Redesigning a two-helix grip on a bacterial thioredoxin, one substitution at a time

The target is a bacterial thioredoxin, a small enzyme that reduces disulfide bonds in other proteins using a Trp-Cys-Gly-Pro-Cys motif on its surface. The binder is a 93-residue minibinder. Both are numbered sequentially from the first residue shown.

Target sequence: MNRGILYFSAPWCGPCKVMSPLIEQMEKQGKIKVKKINVDYDAQMPQKYSVKSVPTLILTDLDGNEISRKIGNLSEQQIQDFYNG

Starting binder sequence: DEEEDEEEAEAYFISFLSTIAYYLPDEKDEYEDLLMSDDVDEDDLKELFETIFDRLLEKAKSKAQKSYIKYQKSHKDDFVKKFKKYKKKKKKR

The predicted pose of the binder on its target:
Amino acid sequence: MNRGILYFSAPWCGPCKVMSPLIEQMEKQGKIKVKKINVDYDAQMPQKYSVKSVPTLILTDLDGNEISRKIGNLSEQQIQDFYNG
Amino acid sequence: DEEEDEEEAEAYFISFLSTIAYYLPDEKDEYEDLLMSDDVDEDDLKELFETIFDRLLEKAKSKAQKSYIKYQKSHKDDFVKKFKKYKKKKKKR
Repeated sequence: MNRGILYFSAPWCGPCKVMSPLIEQMEKQGKIKVKKINVDYDAQMPQKYSVKSVPTLILTDLDGNEISRKIGNLSEQQIQDFYNG
Repeated sequence: DEEEDEEEAEAYFISFLSTIAYYLPDEKDEYEDLLMSDDVDEDDLKELFETIFDRLLEKAKSKAQKSYIKYQKSHKDDFVKKFKKYKKKKKKR
């Protein structure tokens, strides 16, 4: 499966404080491939992908095309299903 | 897919409250009370969201923070629509 997740977050974001450690742990375990986007430091990516809320996960193909997205917090199983889906 | 739309609306609102809490900690309770009031109609909501986004932009420091909030403000009607859906769900419960 040649896919990746774009994870949009911010350090001040309450829900992200729960989800960010989960995303990082799943990446460390090799369960998902993820690129983390901090909206406090990236002026272009939120608009490029039409992101108006954090946290947001966007599943992309090898060319960077959006396959699907999920807005808000997800459990580990939901993140895994999203990545594999 | 009604359930997914309601979950998305809730996620938007929770994220929005988190933003207010960060940028406008002294004003959060007042804005939350105004947003949740039963007496607020659609025109009041539009004005309230506009006011809040303007206040957030006054407090944002970095170019990226301002860019993100301006993008949200330019889609203010989406936030109004999602919040109305959230309030309807809560009122019926």

Two of the binder's helices, the first and the fourth, do nearly all the work. From helix 1, Glu4 forms a salt bridge with the target's Lys70, while Glu8 and Ala11 rest against Ile71. Tyr12 covers Lys52, Ser53 and Ile71, Ile14 meets Pro15, and the side chain of Ser15 hydrogen-bonds to the backbone of Val54. Further along, Thr19 and Tyr22 lie against Trp12, beside the target's active site.

Helix 4 covers the other side of the site. Ala64, Gln65 and Ser67 sit over the loop from Asp40 to Ala43, and Ser62, in the loop just before the helix, hydrogen-bonds to the backbone of Asp40. Tyr68, Tyr71, Gln72, His75, Asp78 and Phe79 then gather around Lys52, with Tyr68 also reaching Val39 and Pro46. Lys52 is the busiest residue on the target side.

Each design below is compared with the baseline, the best design up to that point. The structures, and the direction of every change in binding, are computed predictions that no experiment has confirmed.

The first substitution is A11T, on helix 1. From what the model says, it likely diminishes binding, and by a large margin. Ala11 rests against the target's Ile71; Thr11 still does, and touches Gly72 as well. The extra contact doesn't pay off, perhaps because a bulkier, more polar side chain suits this spot beside Ile71 poorly. The baseline stays as it was.

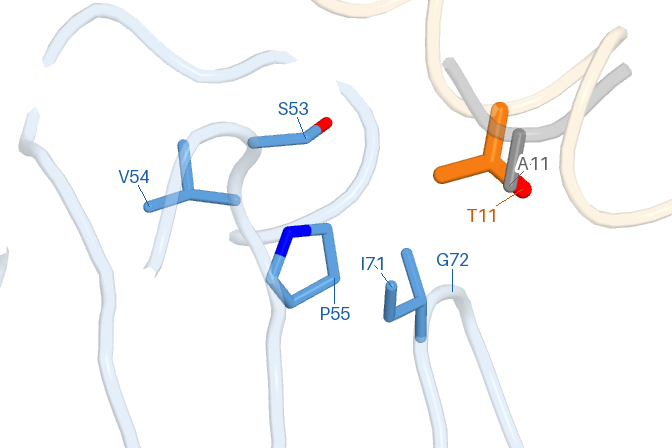
Close-up of A11T, with the old side chain in gray, the new one in orange and target residues including Val54, Ile71 and Gly72 in blue. Throughout, dashed lines are the polar contacts of just the one model drawn; some don't hold up in repeat predictions, and the text doesn't count them.

The next design pairs S15Y on helix 1 with A64R on helix 4. In summary, the pair is a large predicted setback and is dropped. Tyr15 gives up Ser15's hydrogen bond to the backbone of Val54 and lies against Trp12, Ser53 and Val54 instead. Arg64 bonds to the backbone of Tyr41 but no longer touches Asp42 or Ala43. Nearby, Ser62 and Ser67 lose their hydrogen bonds to the target. Two much larger side chains may disturb a close fit, though the pair can't show which one matters more.

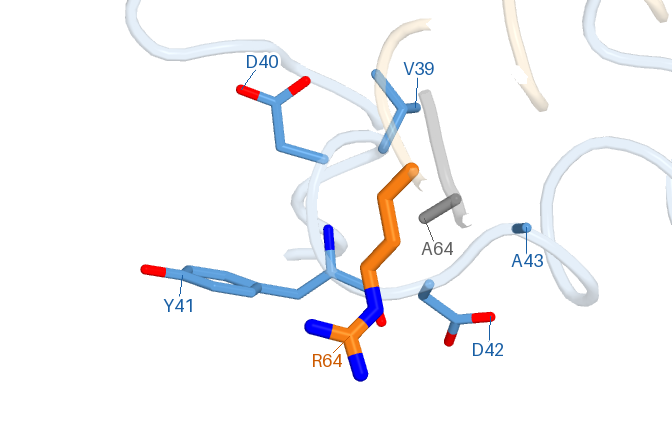
Close-up of A64R near the target's Asp40, Tyr41, Asp42 and Ala43.

S18D changes a helix 1 residue facing the active-site loop. Its effect on target engagement is predicted to be comparable to the baseline, so it is not carried forward. Ser18 has only marginal contact with the stretch from Trp12 to Pro15. Asp18 rests against Trp12 and hydrogen-bonds to the backbone of Gly14, while Tyr71 loses its contact with Val51. The new bond may be offset by small losses like that one.

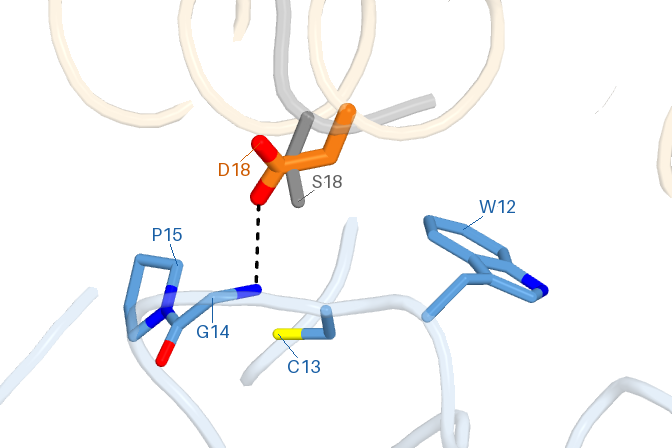
Close-up of S18D beside the target's Trp12, Cys13, Gly14 and Pro15.

F79W swaps one aromatic residue for a larger one near the end of helix 4. When its binding to the target is examined, the predicted result is a large loss relative to the baseline, which stays in place. Phe79 lies against Lys52, whereas Trp79 only grazes Lys52 and Ser53. Contacts elsewhere go too: Ile14 with Pro15, and Ala64 with Asp42. The larger ring system probably doesn't fit where the smaller one does.

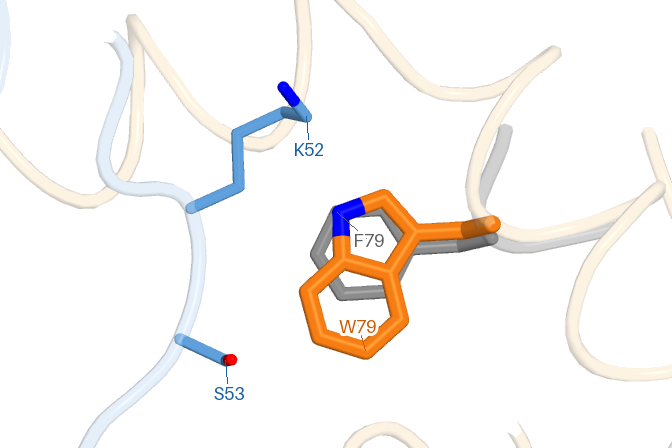
Close-up of F79W with the target's Lys52 and Ser53.

Y22H trades a tyrosine for a histidine on helix 1. From what the model says, it likely enhances binding, and His22 is carried forward into the new baseline. Both side chains rest against Trp12, so the contacts don't explain the gain. A smaller ring may simply sit more comfortably there.

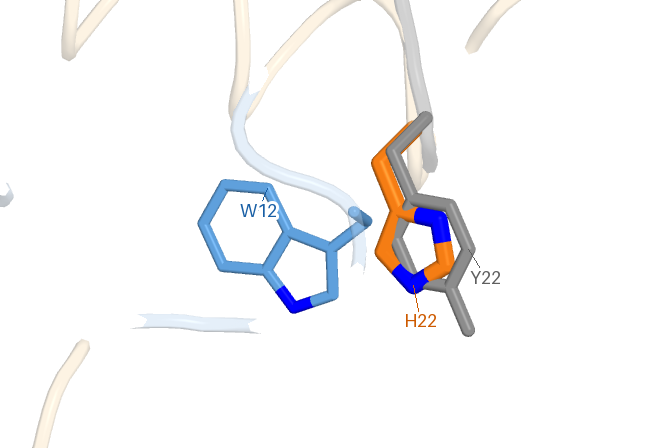
Close-up of Y22H against the target's Trp12.

Y12R and F79L come together, altering two residues that touch Lys52 from different helices. In summary, this is a predicted setback, and neither is kept. Tyr12 lies over Lys52 and Ile71, but Arg12 brings a positive charge up to the positively charged Lys52. Phe79 also touches Lys52, and Leu79 keeps no lasting contact with the target. Like charges and a lost aromatic ring are both plausible reasons, and the pair doesn't separate them.

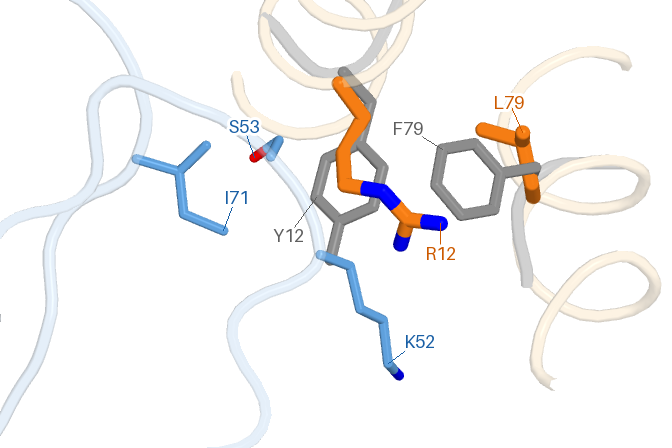
Close-up of Y12R and F79L around the target's Lys52, Ser53 and Ile71.

Another pair, Y12G and Y68E, removes an aromatic side chain from each helix. The effect on target engagement is predicted to be a large reduction relative to the baseline, which is retained. Tyr12 covers Lys52 and Ile71; Tyr68 touches Val39, Pro46 and Lys52 and hydrogen-bonds to the backbone of Ser53. The model can't place the altered binder on the target reliably, so its new contacts can't be read. Losing two large aromatic side chains at once is a likely reason, with no way to divide the blame.

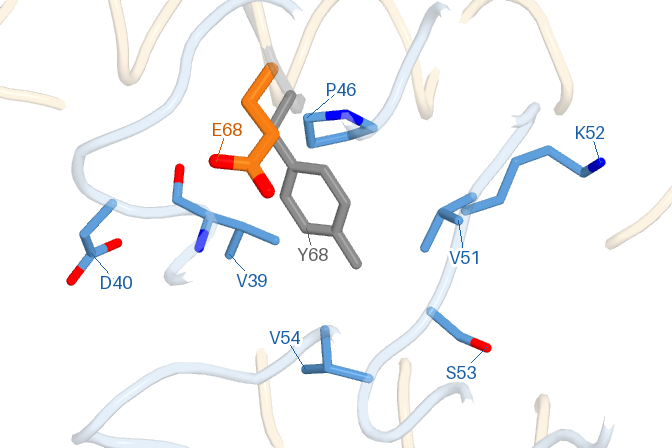
Close-up of Y68E, with the variant laid onto the earlier design's pose, near the target's Val39, Pro46, Lys52 and Ser53.

T19M returns to helix 1 and the Trp12 contact. Binding to the target is predicted to improve on the baseline, so Met19 joins His22 in the new one. Thr19 and Met19 both rest against Trp12, but with methionine in place Ser18 and Tyr68 touch that tryptophan too. A longer, nonpolar side chain probably offers the large aromatic ring a better surface.

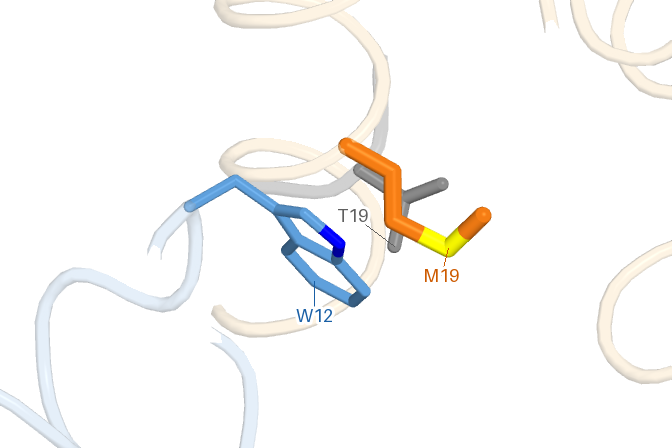
Close-up of T19M against the target's Trp12.

Q65R puts a positive charge on helix 4, facing the target's Asp40. From what the model says, it likely diminishes binding, and Gln65 stays. Gln65 already rests against Asp40; Arg65 does the same and adds a salt bridge. Tyr23 gains contact with Trp12 while Ser18 loses it. The listed contacts don't account for the loss, which is a reminder that an added salt bridge needn't mean better binding.

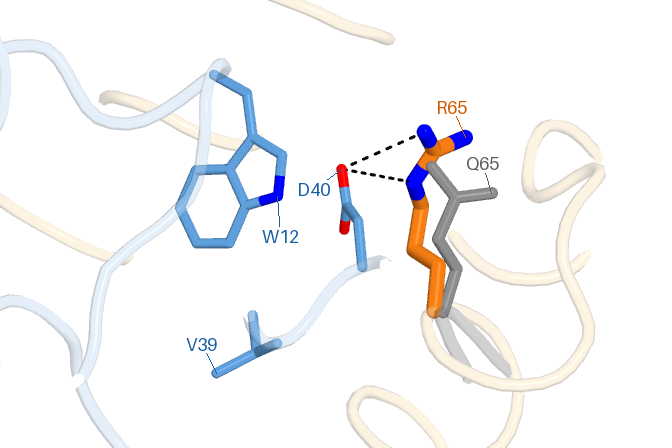
Close-up of Q65R with the target's Trp12, Val39 and Asp40.

E4G and Y68H are tried as a pair. In summary, they are a large predicted setback, and the baseline is unchanged. Gly4 has no side chain to keep Glu4's salt bridge with Lys70. His68 still touches Val39 and Lys52, but loses Tyr68's contacts with Trp12 and Pro46 and its hydrogen bonds to the backbone of Lys52 and Ser53. The smaller ring probably covers less of the site, though the lost salt bridge may contribute as well.

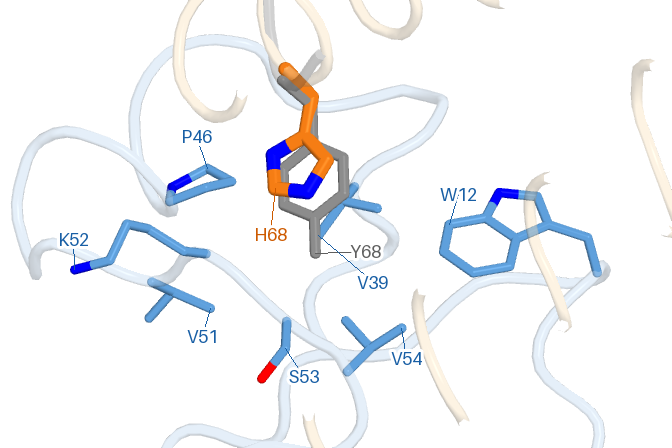
Close-up of Y68H near the target's Trp12, Val39, Pro46, Lys52 and Ser53.

I14T replaces a greasy side chain on helix 1 with a smaller, more polar one. Its effect on target engagement is predicted to be comparable to the baseline, and it isn't adopted. Ile14 and Thr14 both rest against Pro15, so this contact seems not to depend on a large nonpolar side chain.

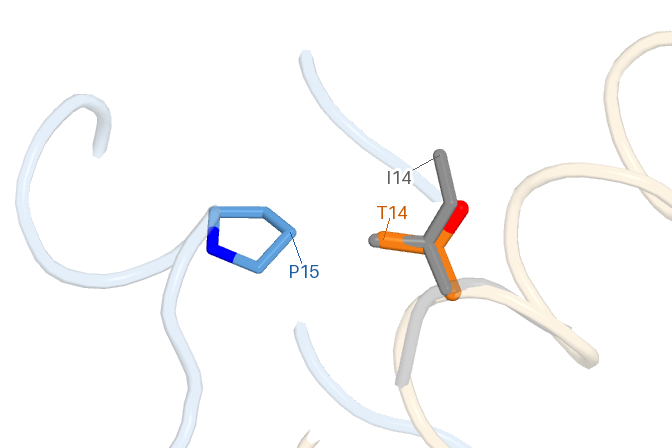
Close-up of I14T against the target's Pro15.

H75N exchanges a ring for a smaller amide on helix 4. For binding to the target, the predicted result is parity with the baseline, and His75 remains. Both side chains touch Lys52. With so many neighbors around that lysine, this one contact may matter little.

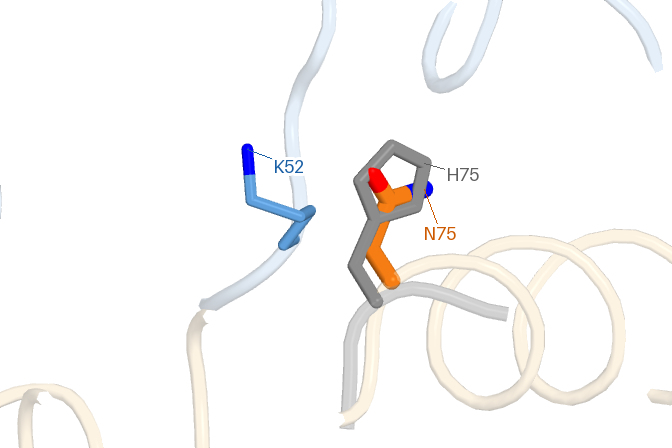
Close-up of H75N beside the target's Lys52.

A11R revisits the alanine over Ile71 with a long, charged side chain. From what the model says, it likely diminishes binding, so Ala11 is kept. Arg11 still touches Ile71, adds Gly72, and hydrogen-bonds to the backbone of Ile71, while Ser15 gains a hydrogen bond to Ser53. Even so, the design loses ground. As with threonine here, added bulk and polarity may be the trouble.

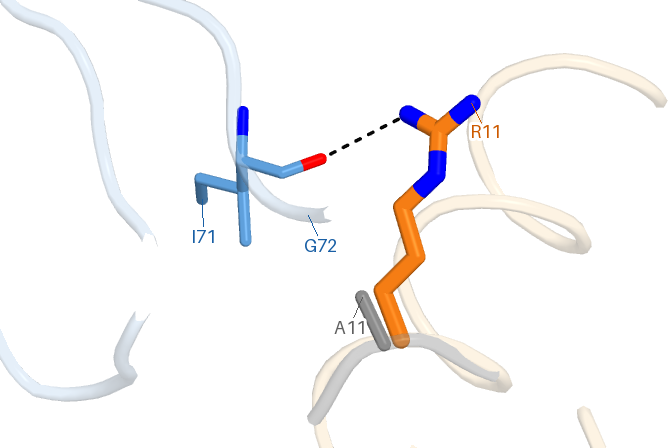
Close-up of A11R with the target's Ile71 and Gly72.

E4W and A11T are introduced together on helix 1. In summary, the pair is a large predicted setback and is not carried forward. Trp4 makes no lasting contact, so Glu4's salt bridge with Lys70 is gone. Thr11 touches Gly72 but no longer Ile71, and Tyr68 and Asp78 both lose contacts with Lys52. A11T was costly alone against an earlier baseline, so it may well account for much of this; E4W's own share is unknown.

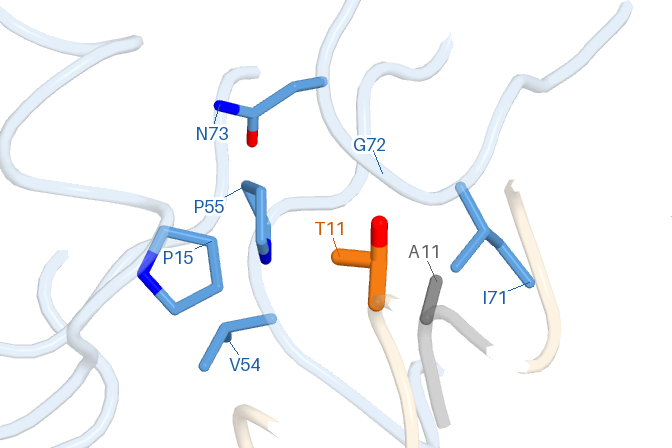
Close-up of A11T near the target's Val54, Ile71 and Gly72.

Q72E changes a neutral amide on helix 4 to an acid of similar size. Its effect on target engagement is predicted to be a large reduction relative to the baseline, and Gln72 stays. Gln72 touches Lys52 and hydrogen-bonds to its backbone; Glu72 keeps the touch but loses the bond, and Asp78 and Phe79 no longer rest against Lys52. A negative charge near a lysine sounds helpful, but here it seems not to make up for what is lost.

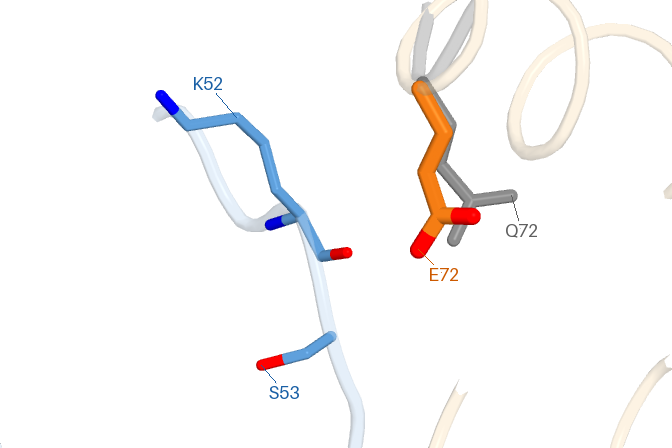
Close-up of Q72E with the target's Lys52 and Ser53.

S18D returns, now alongside S67A on helix 4. Binding to the target is predicted to improve on the baseline, and both substitutions are carried forward. Asp18 rests against Trp12, as Ser18 does, and adds a hydrogen bond to the backbone of Gly14. Ala67 still touches Ala43 but gives up Ser67's hydrogen bonds to Gln47 and to the backbone of Ala43. S18D alone made no clear difference to the starting design, and S67A hasn't been tested alone, so the gain belongs to the pair.

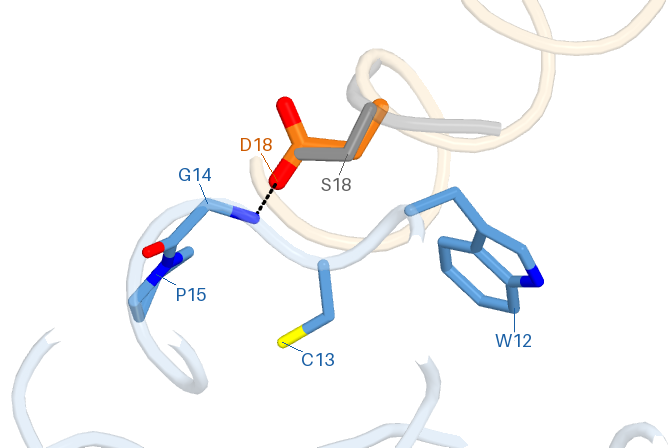
Close-up of S18D beside the target's Trp12, Cys13, Gly14 and Pro15.

Q65R and Y71H now go onto this new baseline. From what the model says, the pair likely diminishes binding by a large margin, and it is rejected. Arg65 still lies against Asp40, this time without a salt bridge. His71 keeps Gln47 and Lys52 but loses Tyr71's contact and hydrogen bond with Ser50. Tyr23 gains contacts with Trp12 and Asp40, while Ser62 loses its bond to the backbone of Asp40. Q65R also did poorly alone earlier, so it is a reasonable suspect.

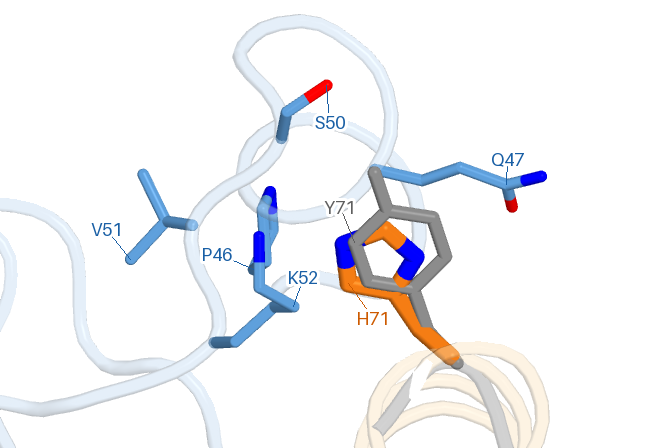
Close-up of Y71H near the target's Gln47, Ser50, Val51 and Lys52.

Y71H appears again, this time with K89A near the binder's tail. In summary, the pair is predicted to be a neutral change, and the baseline stands. His71 again loses Ser50 but keeps Gln47 and Lys52, and it hydrogen-bonds to the backbone of Val51, which may compensate. Residue 89 has no lasting contact with the target before or after.

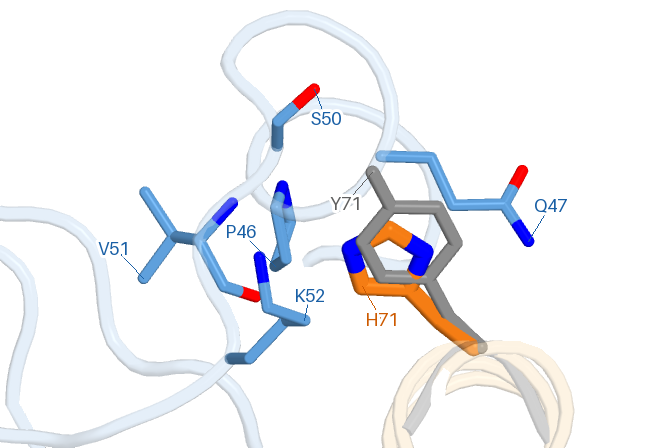
Close-up of Y71H with the target's Gln47, Ser50, Val51 and Lys52.

Q65R is then tested by itself on the same baseline. Its effect on target engagement is predicted to be a large reduction, so Gln65 stays. Arg65 forms a salt bridge with Asp40, and Tyr23 gains contacts with Trp12 and Asp40, yet the prediction still falls. The contacts don't say why; a long, charged side chain may simply be a poor match for this position.

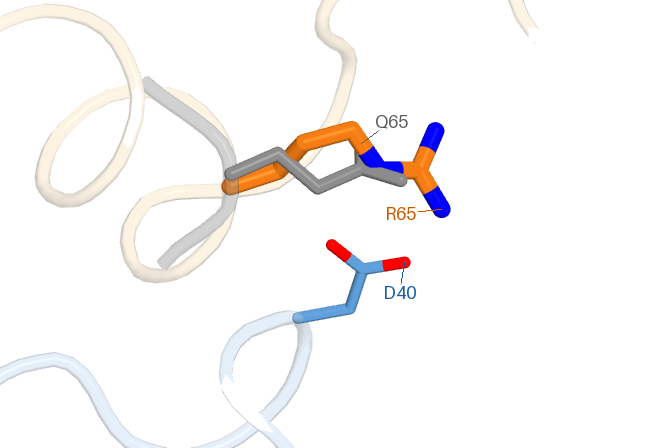
Close-up of Q65R beside the target's Asp40.

The best design overall carries S18D, T19M, Y22H and S67A, and is predicted to bind far better than the starting design.

Final binder sequence: DEEEDEEEAEAYFISFLDMIAHYLPDEKDEYEDLLMSDDVDEDDLKELFETIFDRLLEKAKSKAQKAYIKYQKSHKDDFVKKFKKYKKKKKKR

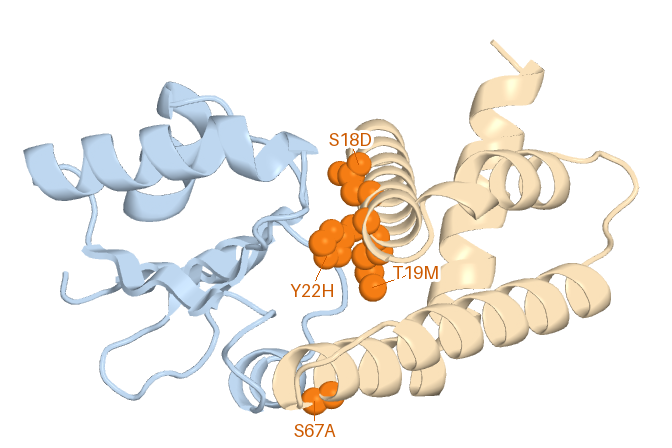
The whole final complex, with the target in pale blue, the binder in pale orange and the side chains that differ from the start shown as orange spheres.

What does this target want from a binder? The predictions favor a close, largely aromatic grip on Lys52. Phe79 is the clearest case, since tryptophan in its place is costly. Tyr12 and Tyr68 probably belong with it, although they were only ever changed alongside other residues. Gln72 should keep its neutral amide, because the acid of similar size loses the hydrogen bond to the Lys52 backbone and fares much worse.

Around Trp12, the predictions favor methionine at position 19 and histidine at position 22. Aspartate at 18 can reach the backbone of Gly14, but its benefit appears only together with alanine at 67. Over Ile71, position 11 should stay small: both threonine and arginine do worse there. Glu4 offers a salt bridge to Lys70 that looks worth keeping, though its value was never tested in isolation.

Some positions are more forgiving. Threonine at 14 and asparagine at 75 change little, and so does histidine at 71 when paired with K89A. The main things to avoid are extra bulk at position 11, arginine facing Asp40 from position 65, and a positive charge near Lys52, though this last warning rests on a paired design. More broadly, an added hydrogen bond or salt bridge is no guarantee of a gain: A11R and Q65R each add one and are still predicted to bind less well.